# Antibody Fv substitutions against dCMP deaminase

The target was dCMP deaminase from Verrucomicrobiales.

Target sequence: MSSEATSALTAARLTIPEYAMALAHVASLRSEDPFRKVGAVAIDFDNRVIGTAYNGLAPGYNATPDFWADRDARRKYMLHAEVNLCSLFTRGNVKLVACTTKPCTSCMQMLCAYGVKEVYFRDDYPESEADAIAARYGIPLMQLAGYPQVIPAVQSAAAS

Starting Fv, with heavy (HC) and light (LC) chains each numbered sequentially: VH: DVQLVESGGGLVQPGGSLRLSCTVSGITISEQIMTWVRQAPGKGLEYIGYISSSDVTEYADSVKGRFTISKDTSKNTVYLQMNSLRAEDTAVYYCARLILPNLTFDLWGQGTLVTVSS VL: DIQMTQSPSTLSASVGDRVTITCQSSQNVFNYFFYSWYQQKPGKAPKLLIYWASSLQSGVPSRFSGSGSGTEFTLTISSLQPDDFATYYCAGPDYGEEFTFGQGTKLEIK

In silico complex, binder last:
């Protein structure tokens, strides 16, 4: 085993943002969207997980197979992971949110409205205005690179 | 054995129209998501669009409004109607099956050549 | 729009060589789980090799493997065979939910 691989597997204790991102990644694997799987996690000021969420339809709604082939329907009816996450917490109780993808413009506005103190993302979303919104409201929006490599078996397990 | 056979290619003038057919055997297209992909001479592959089992269609931006995908399940055939053709539409046109949730094209036809020139 | 750039554009190698083809997305905006690799021989339709970045399609020889994450994905042929002369394409969805192909890598066998 190479020293680089050993270092990745035996790295120091995960920071709270790294821990939250790992949970968000696992949460994203629950998404039924075949094109885009997004997960999100909220952490309180005691560093406890408030909840996890993924992009999907509202609870109790089951899509037909053709829903997933319909881009217009997905864009209209799919709830973003951040939207589903916000249903789980109270304004002002969230220390940080980790999203597997940079929040879209409206999701960043919503996180600001709920008083989230820090936002972390893994994958960039260049069309999003989240950077400008985060800067205006003084909320750190930070990319957390490299973390999916700690859970490599997930990509293989998703095979047929 | 599953086979996809494209036909209807040929020479057409700019601004003209052409309809391609993809006749399928070995599977029933009414249960499949069928796709068109093209390849300009000496160039790479370009996604065009698909039609789902319930006739929901999706198109790449480069062809939206000019191309229409349809099917006739009684003939097990998928169609690509191409209107307002341009020189850049010159390509070999393949039909293929899209597999969800893999987001892959696992079955392909042999292609039919469309040439748009004056 | 997202562009997928393959490197090298052309690769010459001998039978038995280990070869690696790289696909790079212009931005880190894809869900990298959904990258796939295709082989196309002259005058023939493409053939699926790898899906979900690293899963081998049924009937594809085990000398083919895929890996990668984020913006960089690789296809590796561990011991090149004469039958592997072809053009190789990576593919995946972009965040507009269209499918995008790389421009191709032509593998020439000496």
């Amino acid at each position: 085993m190479s020293s680089e691989a050993t270092s990745a597997l035996t790295a120091a204790r995960l920071t709270i943002p790294e821990y939250a991102m790992a949970l968000a990644h696992v949460a994203s694997l629950r998404s039924e969207d075949p094109f885009r799987k997004v997960g999100a996690v909220a952490i309180d000021f005691d560093n406890r997980v408030i909840g996890t969420a993924y992009n999907g339809l509202a609870p109790g709604y089951n899509a037909t197979p053709d829903f997933w082939a319909d881009r217009d329907a997905r864009r209209k009816y799919m709830l973003h992971a951040e939207v589903n996450l916000c249903s789980l917490f109270t304004r002002g109780n969230v220390k940080l949110v980790a999203c597997t993808t940079k929040p879209c413009t409206s999701c960043m506005q919503m996180l600001c409205a709920y008083g989230v103190k820090e936002v972390y993302f893994r994958d960039d979303y260049p069309e999003s205005e989240a950077d400008a919104i985060a800067a205006r409201y003084g909320i750190p929006l930070m990319q957390l690179a490299g973390y999916p490599q700690v859970i490599p078996a997930v990509q293989s397990a998703a095979a047929s | 054995d599953v086979q996809l056979v494209e036909s209807g290619g040929g020479l057409v003038q700019p601004g003209g129209s052409l309809r391609l057919s993809c006749t399928v055997s070995g599977i029933t297209i009414s249960e499949q998501i069928m796709t068109w992909v093209r390849q300009a001479p000496g160039k790479g592959l370009e996604y065009i669009g698909y039609i789902s089992s319930s006739d929901v269609t999706e198109y790449a931006d480069s062809v939206k409004g000019r191309f229409t995908i349809s099917k006739d399940t009684s003939k097990n055939t998928v169609y690509l109607q191409m209107n307002s053709l341009r020189a850049e539409d010159t390509a070999v046109y393949y039909c293929a099956r899209l597999i969800l949730p893999n987001l892959t094209f696992d079955l392909w036809g042999q292609g039919t050549l469309v040439t748009v020139s004056s | 729009d997202i562009q997928m750039t393959q490197s090298p554009s052309t690769l010459s190698a001998s039978v038995g060589d280990r070869v690696t083809i790289t696909c790079q997305s212009s931005q880190n905006v894809f869900n990298y789980f959904f990258y796939s690799w295709y082989q196309q021989k002259p005058g023939k339709a493409p053939k699926l090799l790898i899906y979900w970045a690293s899963s081998l399609q049924s009937g594809v020889p085990s000398r083919f493997s895929g890996s990668g994450s984020g913006t960089e994905f690789t296809l590796t042929i561990s011991s090149l065979q004469p039958d592997d002369f072809a053009t190789y394409y990576c593919a995946g969805p972009d965040y507009g939910e269209e499918f995008t192909f790389g421009q191709g890598t032509k593998l020439e066998i000496k």

All structures were modelled, and all effects on binding were predicted from those models rather than measured.

## 1. HC I33F

HC I33F, in CDR-H1, was predicted to be damaging. It replaced a branched aliphatic side chain with a larger aromatic one, but neither design could be placed reliably on the target, so no contact explained the loss. The starting design remained the incumbent.

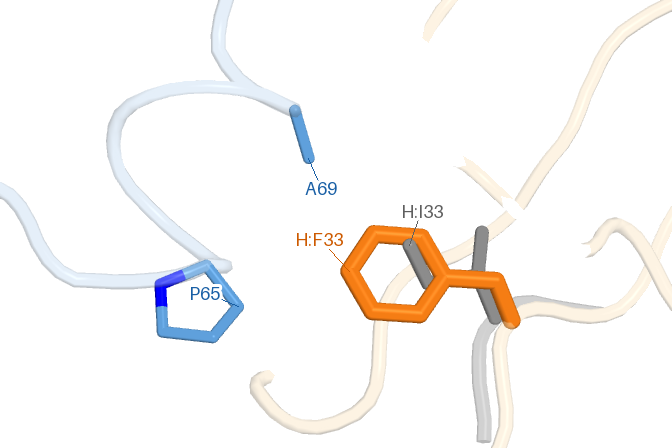
HC I33F beside target P65 and A69, with the old side chain in gray, the new one in orange and target residues in blue. Here and below, any dashes link polar atoms that lie close in one sampled model; the text follows the consensus of the predictions, so the two can differ.

## 2. HC S54T, LC F33W and LC Y95R

Combining HC S54T (CDR-H2), LC F33W (CDR-L1) and LC Y95R (CDR-L3) gave a predicted loss. The mutant added a methyl group, enlarged a ring and introduced a positive charge. Its placement was uncertain, no single substitution could be blamed, and all were dropped.

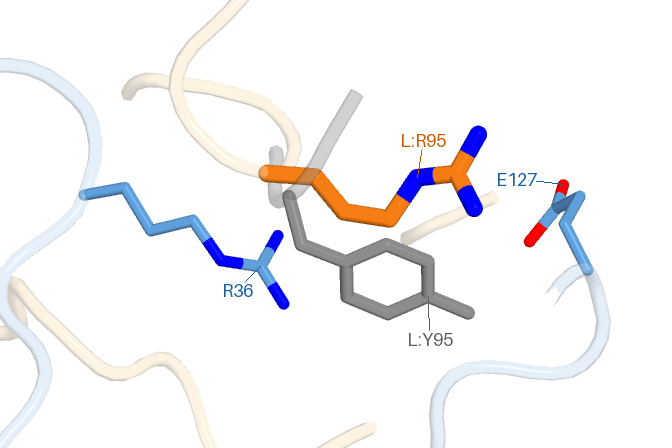
LC Y95R near target R36 and E127, with the old binder laid onto the new pose.

## 3. HC L100F

HC L100F, in CDR-H3, was predicted to be damaging and was not kept. Phenylalanine preserved hydrophobicity while adding bulk and rigidity, but without a trustworthy pose the cause stayed unresolved.

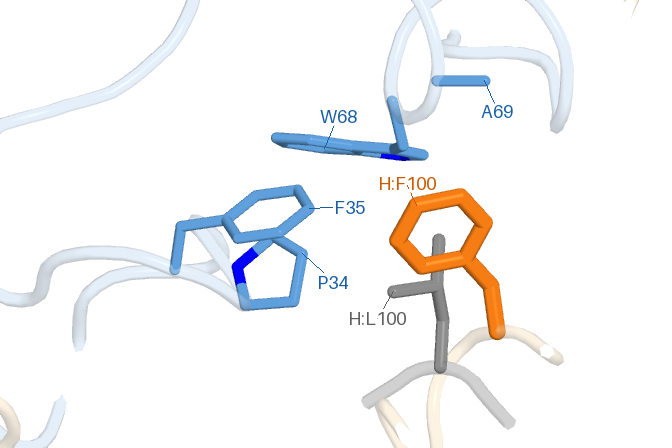
HC L100F with target P34, F35, W68 and A69.

## 4. LC S55D

LC S55D, in CDR-L2, brought a predicted loss. A small neutral side chain became acidic, but the binding geometry was too uncertain to show what the charge met. The incumbent stood.

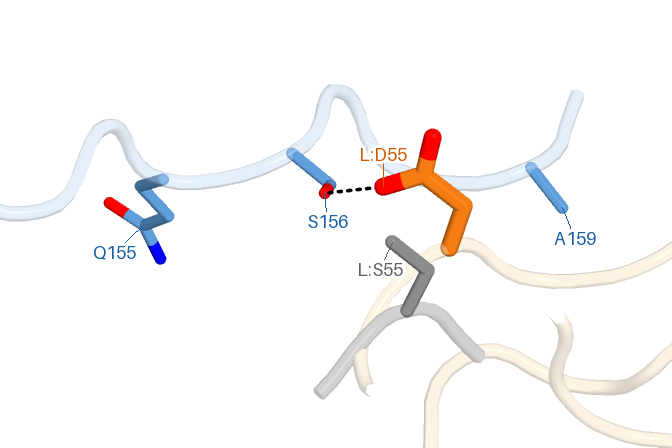
LC S55D with target Q155, S156 and A159.

## 5. LC Y51K

The framework substitution LC Y51K was predicted to be advantageous, and this mutant became the incumbent. The Fv now adopted a credible pose, although LC K51 itself made no consistent contact with the target. Any benefit of exchanging the ring for a flexible, charged side chain was therefore probably indirect.

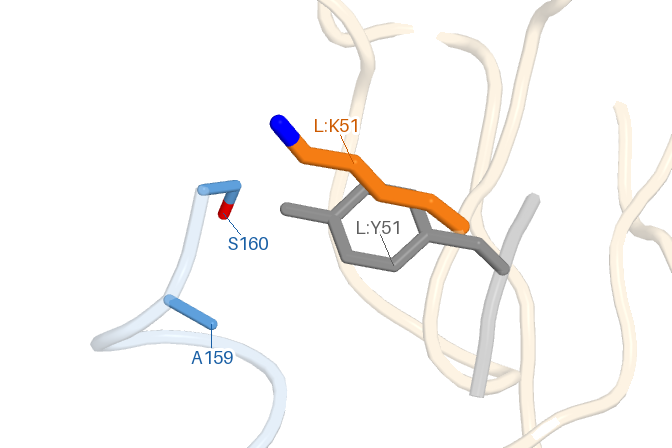
LC Y51K with target A159 and S160.

## 6. HC S54K, LC Y95F and LC E97D

Together, HC S54K and the CDR-L3 substitutions LC Y95F and LC E97D produced a predicted gain and were carried forward.

HC K54 gave up serine's side-chain hydrogen bond to target D66, keeping the backbone bond and packing. LC Y95 had rested against target R36, Y125 and P126 and hydrogen-bonded to the D124 backbone. LC F95, lacking the hydroxyl, stayed against Y125 and P126 and bonded to R36 through its own backbone. Elsewhere, LC N28 gained a main-chain hydrogen bond with target D124.

LC E97 had contacted target F35 and formed a salt bridge with R74, but lay near the like-charged target D33. The shorter LC D97 kept the favorable contacts, escaped that pairing and added a salt bridge to target R36. Better charge matching plausibly contributed, though no substitution was isolated.

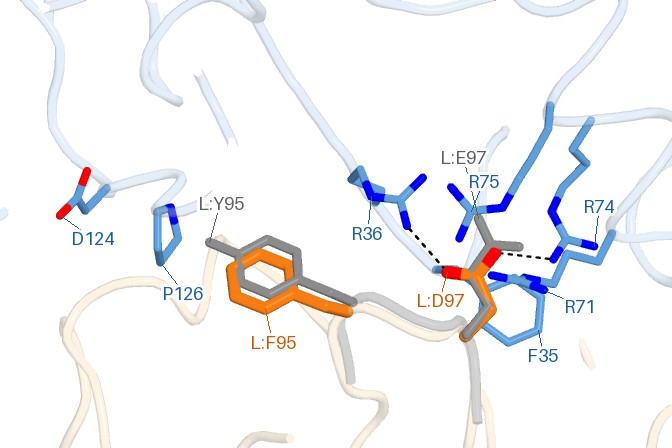
LC Y95F and LC E97D with target F35, R36, R71, R74, R75, D124 and P126.

## 7. LC Y32E

LC Y32E, in CDR-L1, was predicted to be damaging. The tyrosine had only grazed target H25 and D123, and glutamate held no lasting contact. The main-chain bond between LC N28 and target D124 also disappeared, suggesting that the ring had helped position the loop. Tyrosine was retained.

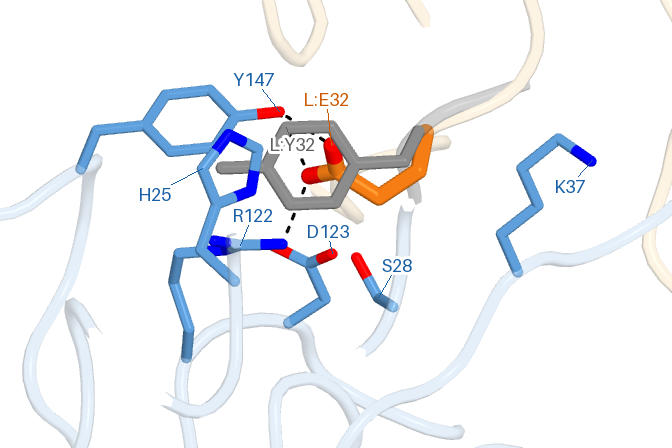
LC Y32E with target H25, S28, K37, R122, D123 and Y147.

## 8. LC V29P and LC F34A

The CDR-L1 pair LC V29P and LC F34A yielded a predicted gain and entered the incumbent. Both positions nevertheless lost direct contact. LC V29 had leaned on target D124, whereas proline merely brushed D123, and LC A34 did not replace phenylalanine's packing against target K37.

Their neighbors became more engaged. LC N28 traded its bond with target D124 for packing against D123, while LC F30 settled against target Y125 and formed a main-chain hydrogen bond with K37. A stiffer backbone and reduced bulk may have reseated the loop, but the two effects were not separated.

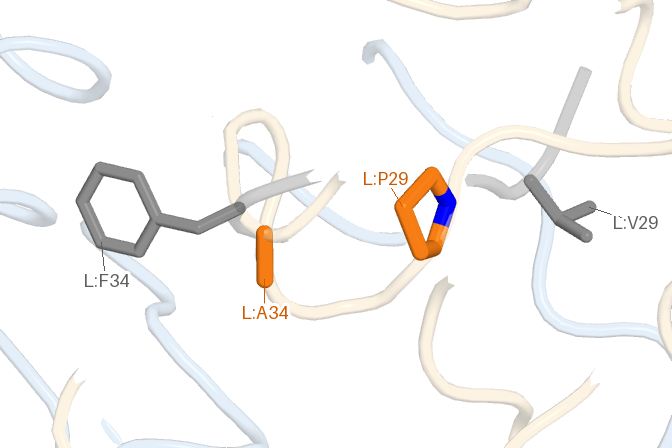
LC V29P and LC F34A, with the old binder laid onto the new pose and no target residue near enough to draw.

## 9. LC G96D

LC G96D, in CDR-L3, was predicted to be advantageous and was kept. The position's backbone hydrogen bond to target R71 persisted, and LC N28 gained packing against target Y147. Aspartate formed no salt bridge, so its direct contacts did not explain the gain. Its negative charge may have suited this arginine-rich patch at longer range.

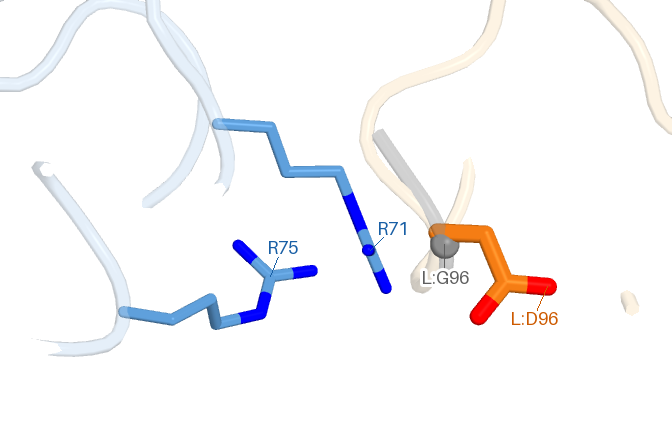
LC G96D with target R71 and R75.

## 10. HC I33F, HC P101Y and LC Y32E

The mutant carrying HC I33F, HC P101Y and LC Y32E showed a predicted loss and was discarded. HC F33 packed against target P65 and A69, where isoleucine had only skimmed A69. In CDR-H3, HC Y101 touched target P34 as lightly as proline had.

LC Y32 had by now been lying against target H25 and R122 and hydrogen-bonding to R122. Glutamate left only marginal contact with both, and LC N28 lost its hydrogen bond and packing with target Y147. These losses may have outweighed the added HC packing.

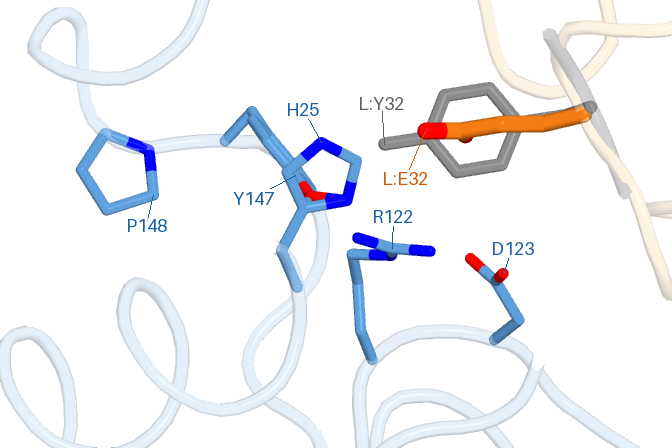
LC Y32E with target H25, R122, D123, Y147 and P148.

## 11. HC I33F, LC F30G and LC Y32E

HC I33F with LC F30G and LC Y32E was predicted to be damaging. HC F33 again reached target P65 and A69. LC G30 kept the main-chain bond to target K37 but lost the ring's packing against R36, T101 and Y125, while LC E32 only brushed target H25.

LC F95 gained contact with target R36, but LC N28 parted from target Y147 and LC W52 from target K37. Stripping aromatic surface from CDR-L1 was a likely cost, and the incumbent was unchanged.

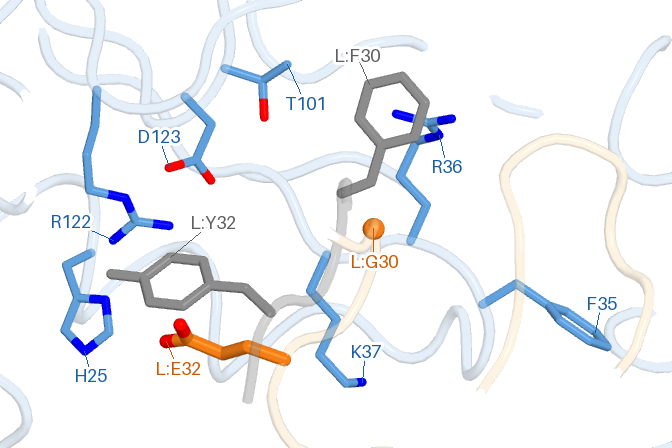
LC F30G and LC Y32E with target H25, F35, R36, K37, T101, R122 and D123.

## 12. LC Y32E

LC Y32E alone, on the current incumbent, gave a predicted loss and was rejected. Glutamate hydrogen-bonded to target H25 and formed a salt bridge with R122, but it lost tyrosine's packing and sat near the acidic target D123. LC Q27 gained contact with target P126, while LC N28 left Y147. The salt bridge apparently could not repay the missing ring and the nearby like charge.

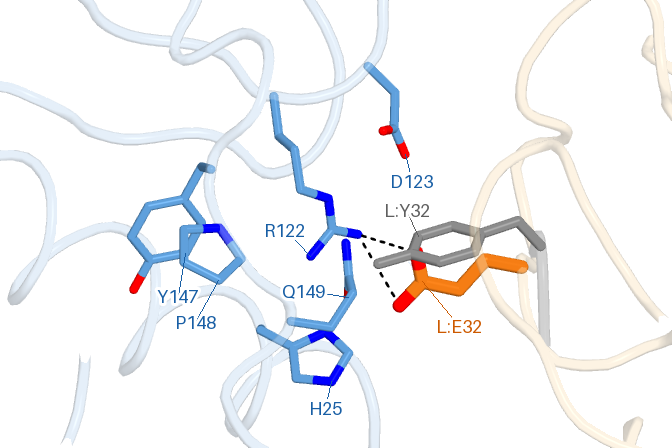
LC Y32E with target H25, R122, D123, Y147, P148 and Q149.

## 13. HC I33F and LC F30G

Pairing HC I33F with LC F30G was predicted to be damaging, so neither was kept. Packing again grew at target P65 and A69, and LC position 30 retained only its main-chain bond to target K37. LC D97 gained contact with target R71 but lost its R36 salt bridge, and LC N28 released target Y147. The missing ring was a plausible cause, though HC I33F had also been unfavorable alone in the starting design.

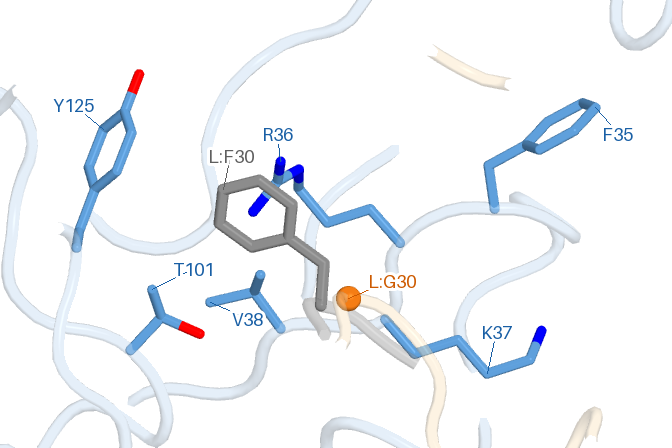
LC F30G with target F35, R36, K37, V38, T101 and Y125.

## 14. HC L100I

HC L100I was predicted to be tolerated, with essentially no change, and the incumbent kept leucine. Isoleucine preserved packing against target P34, W68 and A69 but no longer reached F35. HC I33 gained packing against target A69, and LC Y32 gained packing and a hydrogen bond with target D123. Meanwhile, LC N28 lost target Y147 and LC F33 lost target H25. These exchanges seemed to balance.

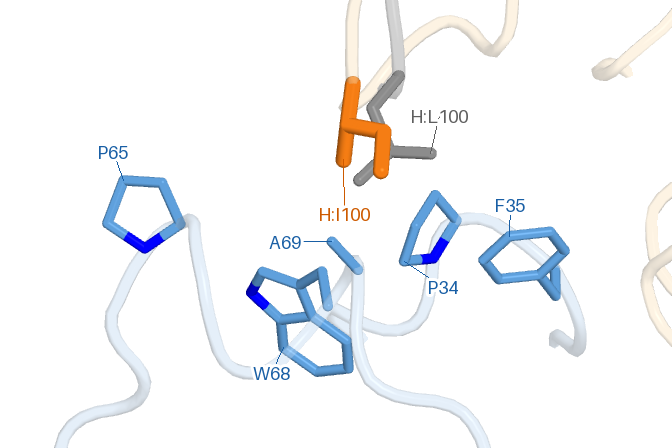
HC L100I with target P34, F35, P65, W68 and A69.

## 15. LC D96E

LC D96E was tolerated in the prediction, about level with the incumbent, and was not adopted. The backbone bond to target R71 survived, but the longer acid approached the like-charged target E127, and LC N28 lost target Y147.

Possibly in compensation, LC E98 formed a salt bridge with target R71, LC N31 made a main-chain bond with target F35, and LC Q27 met target P126. As in the preceding mutant, the Y147 contact appeared dispensable.

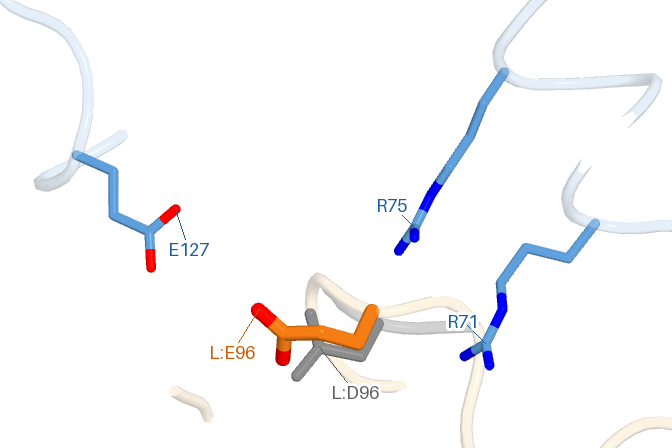
LC D96E with target R71, R75 and E127.

## 16. HC V56I and LC F30G

HC V56I, in CDR-H2, combined with LC F30G led to a predicted loss. HC I56 rested against target D70 as valine had, while LC G30 again kept the K37 bond without any ring packing. The pose shifted, LC F95 met target R36, and LC N28 and LC F33 lost target Y147 and H25, respectively. The contacts pointed toward the glycine without isolating it. Both substitutions were dropped.

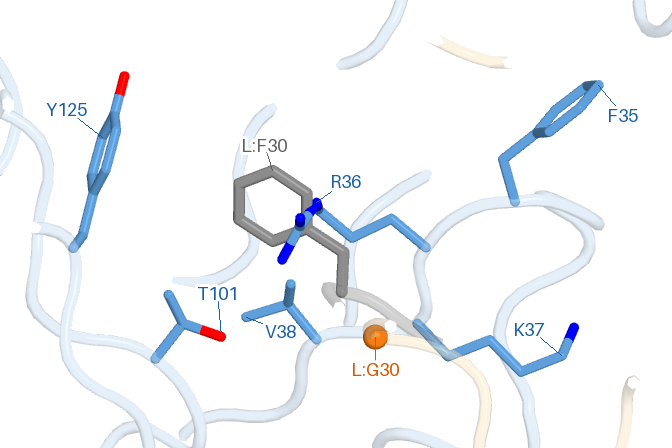
LC F30G among target F35, R36, K37, V38, T101 and Y125.

## 17. LC F30S

LC F30S was predicted to be damaging, leaving the incumbent in place. Serine maintained the main-chain bond to target K37 and contact with R36, but did not reach T101 or Y125. LC W52 also lost its packing against target K37. This single substitution supported the inference that the ring mattered beyond the backbone bond.

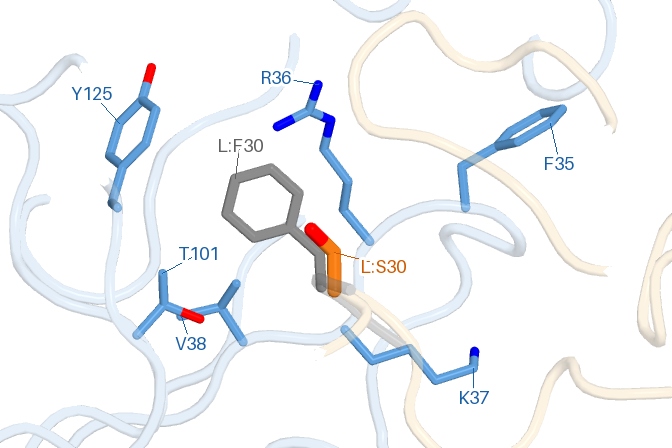
LC F30S with target F35, R36, K37, V38, T101 and Y125.

## Final design and target preferences

The best design was mutant 9, carrying HC S54K and LC V29P, F34A, Y51K, Y95F, G96D and E97D. It represented a large predicted gain over the start, with moderate confidence in the modelled interface.

Final sequence: VH: DVQLVESGGGLVQPGGSLRLSCTVSGITISEQIMTWVRQAPGKGLEYIGYISSKDVTEYADSVKGRFTISKDTSKNTVYLQMNSLRAEDTAVYYCARLILPNLTFDLWGQGTLVTVSS VL: DIQMTQSPSTLSASVGDRVTITCQSSQNPFNYFAYSWYQQKPGKAPKLLIKWASSLQSGVPSRFSGSGSGTEFTLTISSLQPDDFATYYCAGPDFDDEFTFGQGTKLEIK

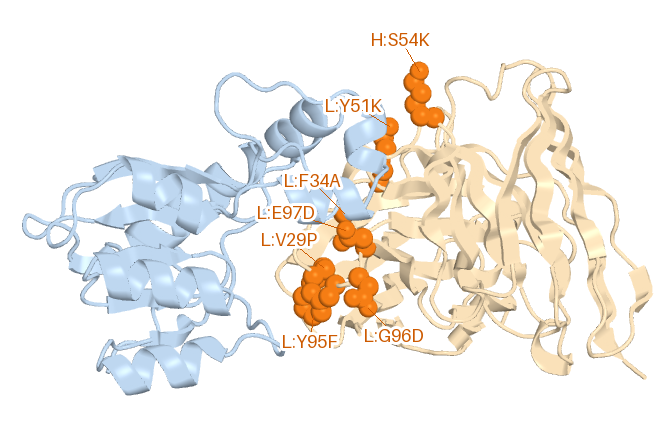
The final complex, with the target in pale blue, the binder in pale orange and side chains that differ from the start as orange spheres.

The predictions favored an aromatic CDR-L1, with LC F30 against target R36, T101 and Y125, LC Y32 against target H25 and R122, and LC F33 against target H25, L29 and V150. Proline at LC 29 and alanine at LC 34 were favored as a pair, and lysine at LC 51 apparently helped indirectly.

In CDR-L3, they favored acids facing the target's arginines. LC D97 bridged to R36, R74 and R75, and either acid served at LC 96, whose backbone bonded to R71. Flanking these, LC F95 and LC F99 covered target P126 and F35, respectively.

On the HC, they favored a branched aliphatic residue at position 100, against target P34, W68 and A69, with HC L103 alongside on target P34 and F35. HC Y50, S53 and K54 supplied hydrogen bonds around target D66 and A69.

The predictions argued against small residues at LC 30 and against glutamate at LC 32, even when it formed a salt bridge. Less firmly, they disfavored phenylalanine at HC 33 or HC 100, each tested alone only before a reliable pose had emerged.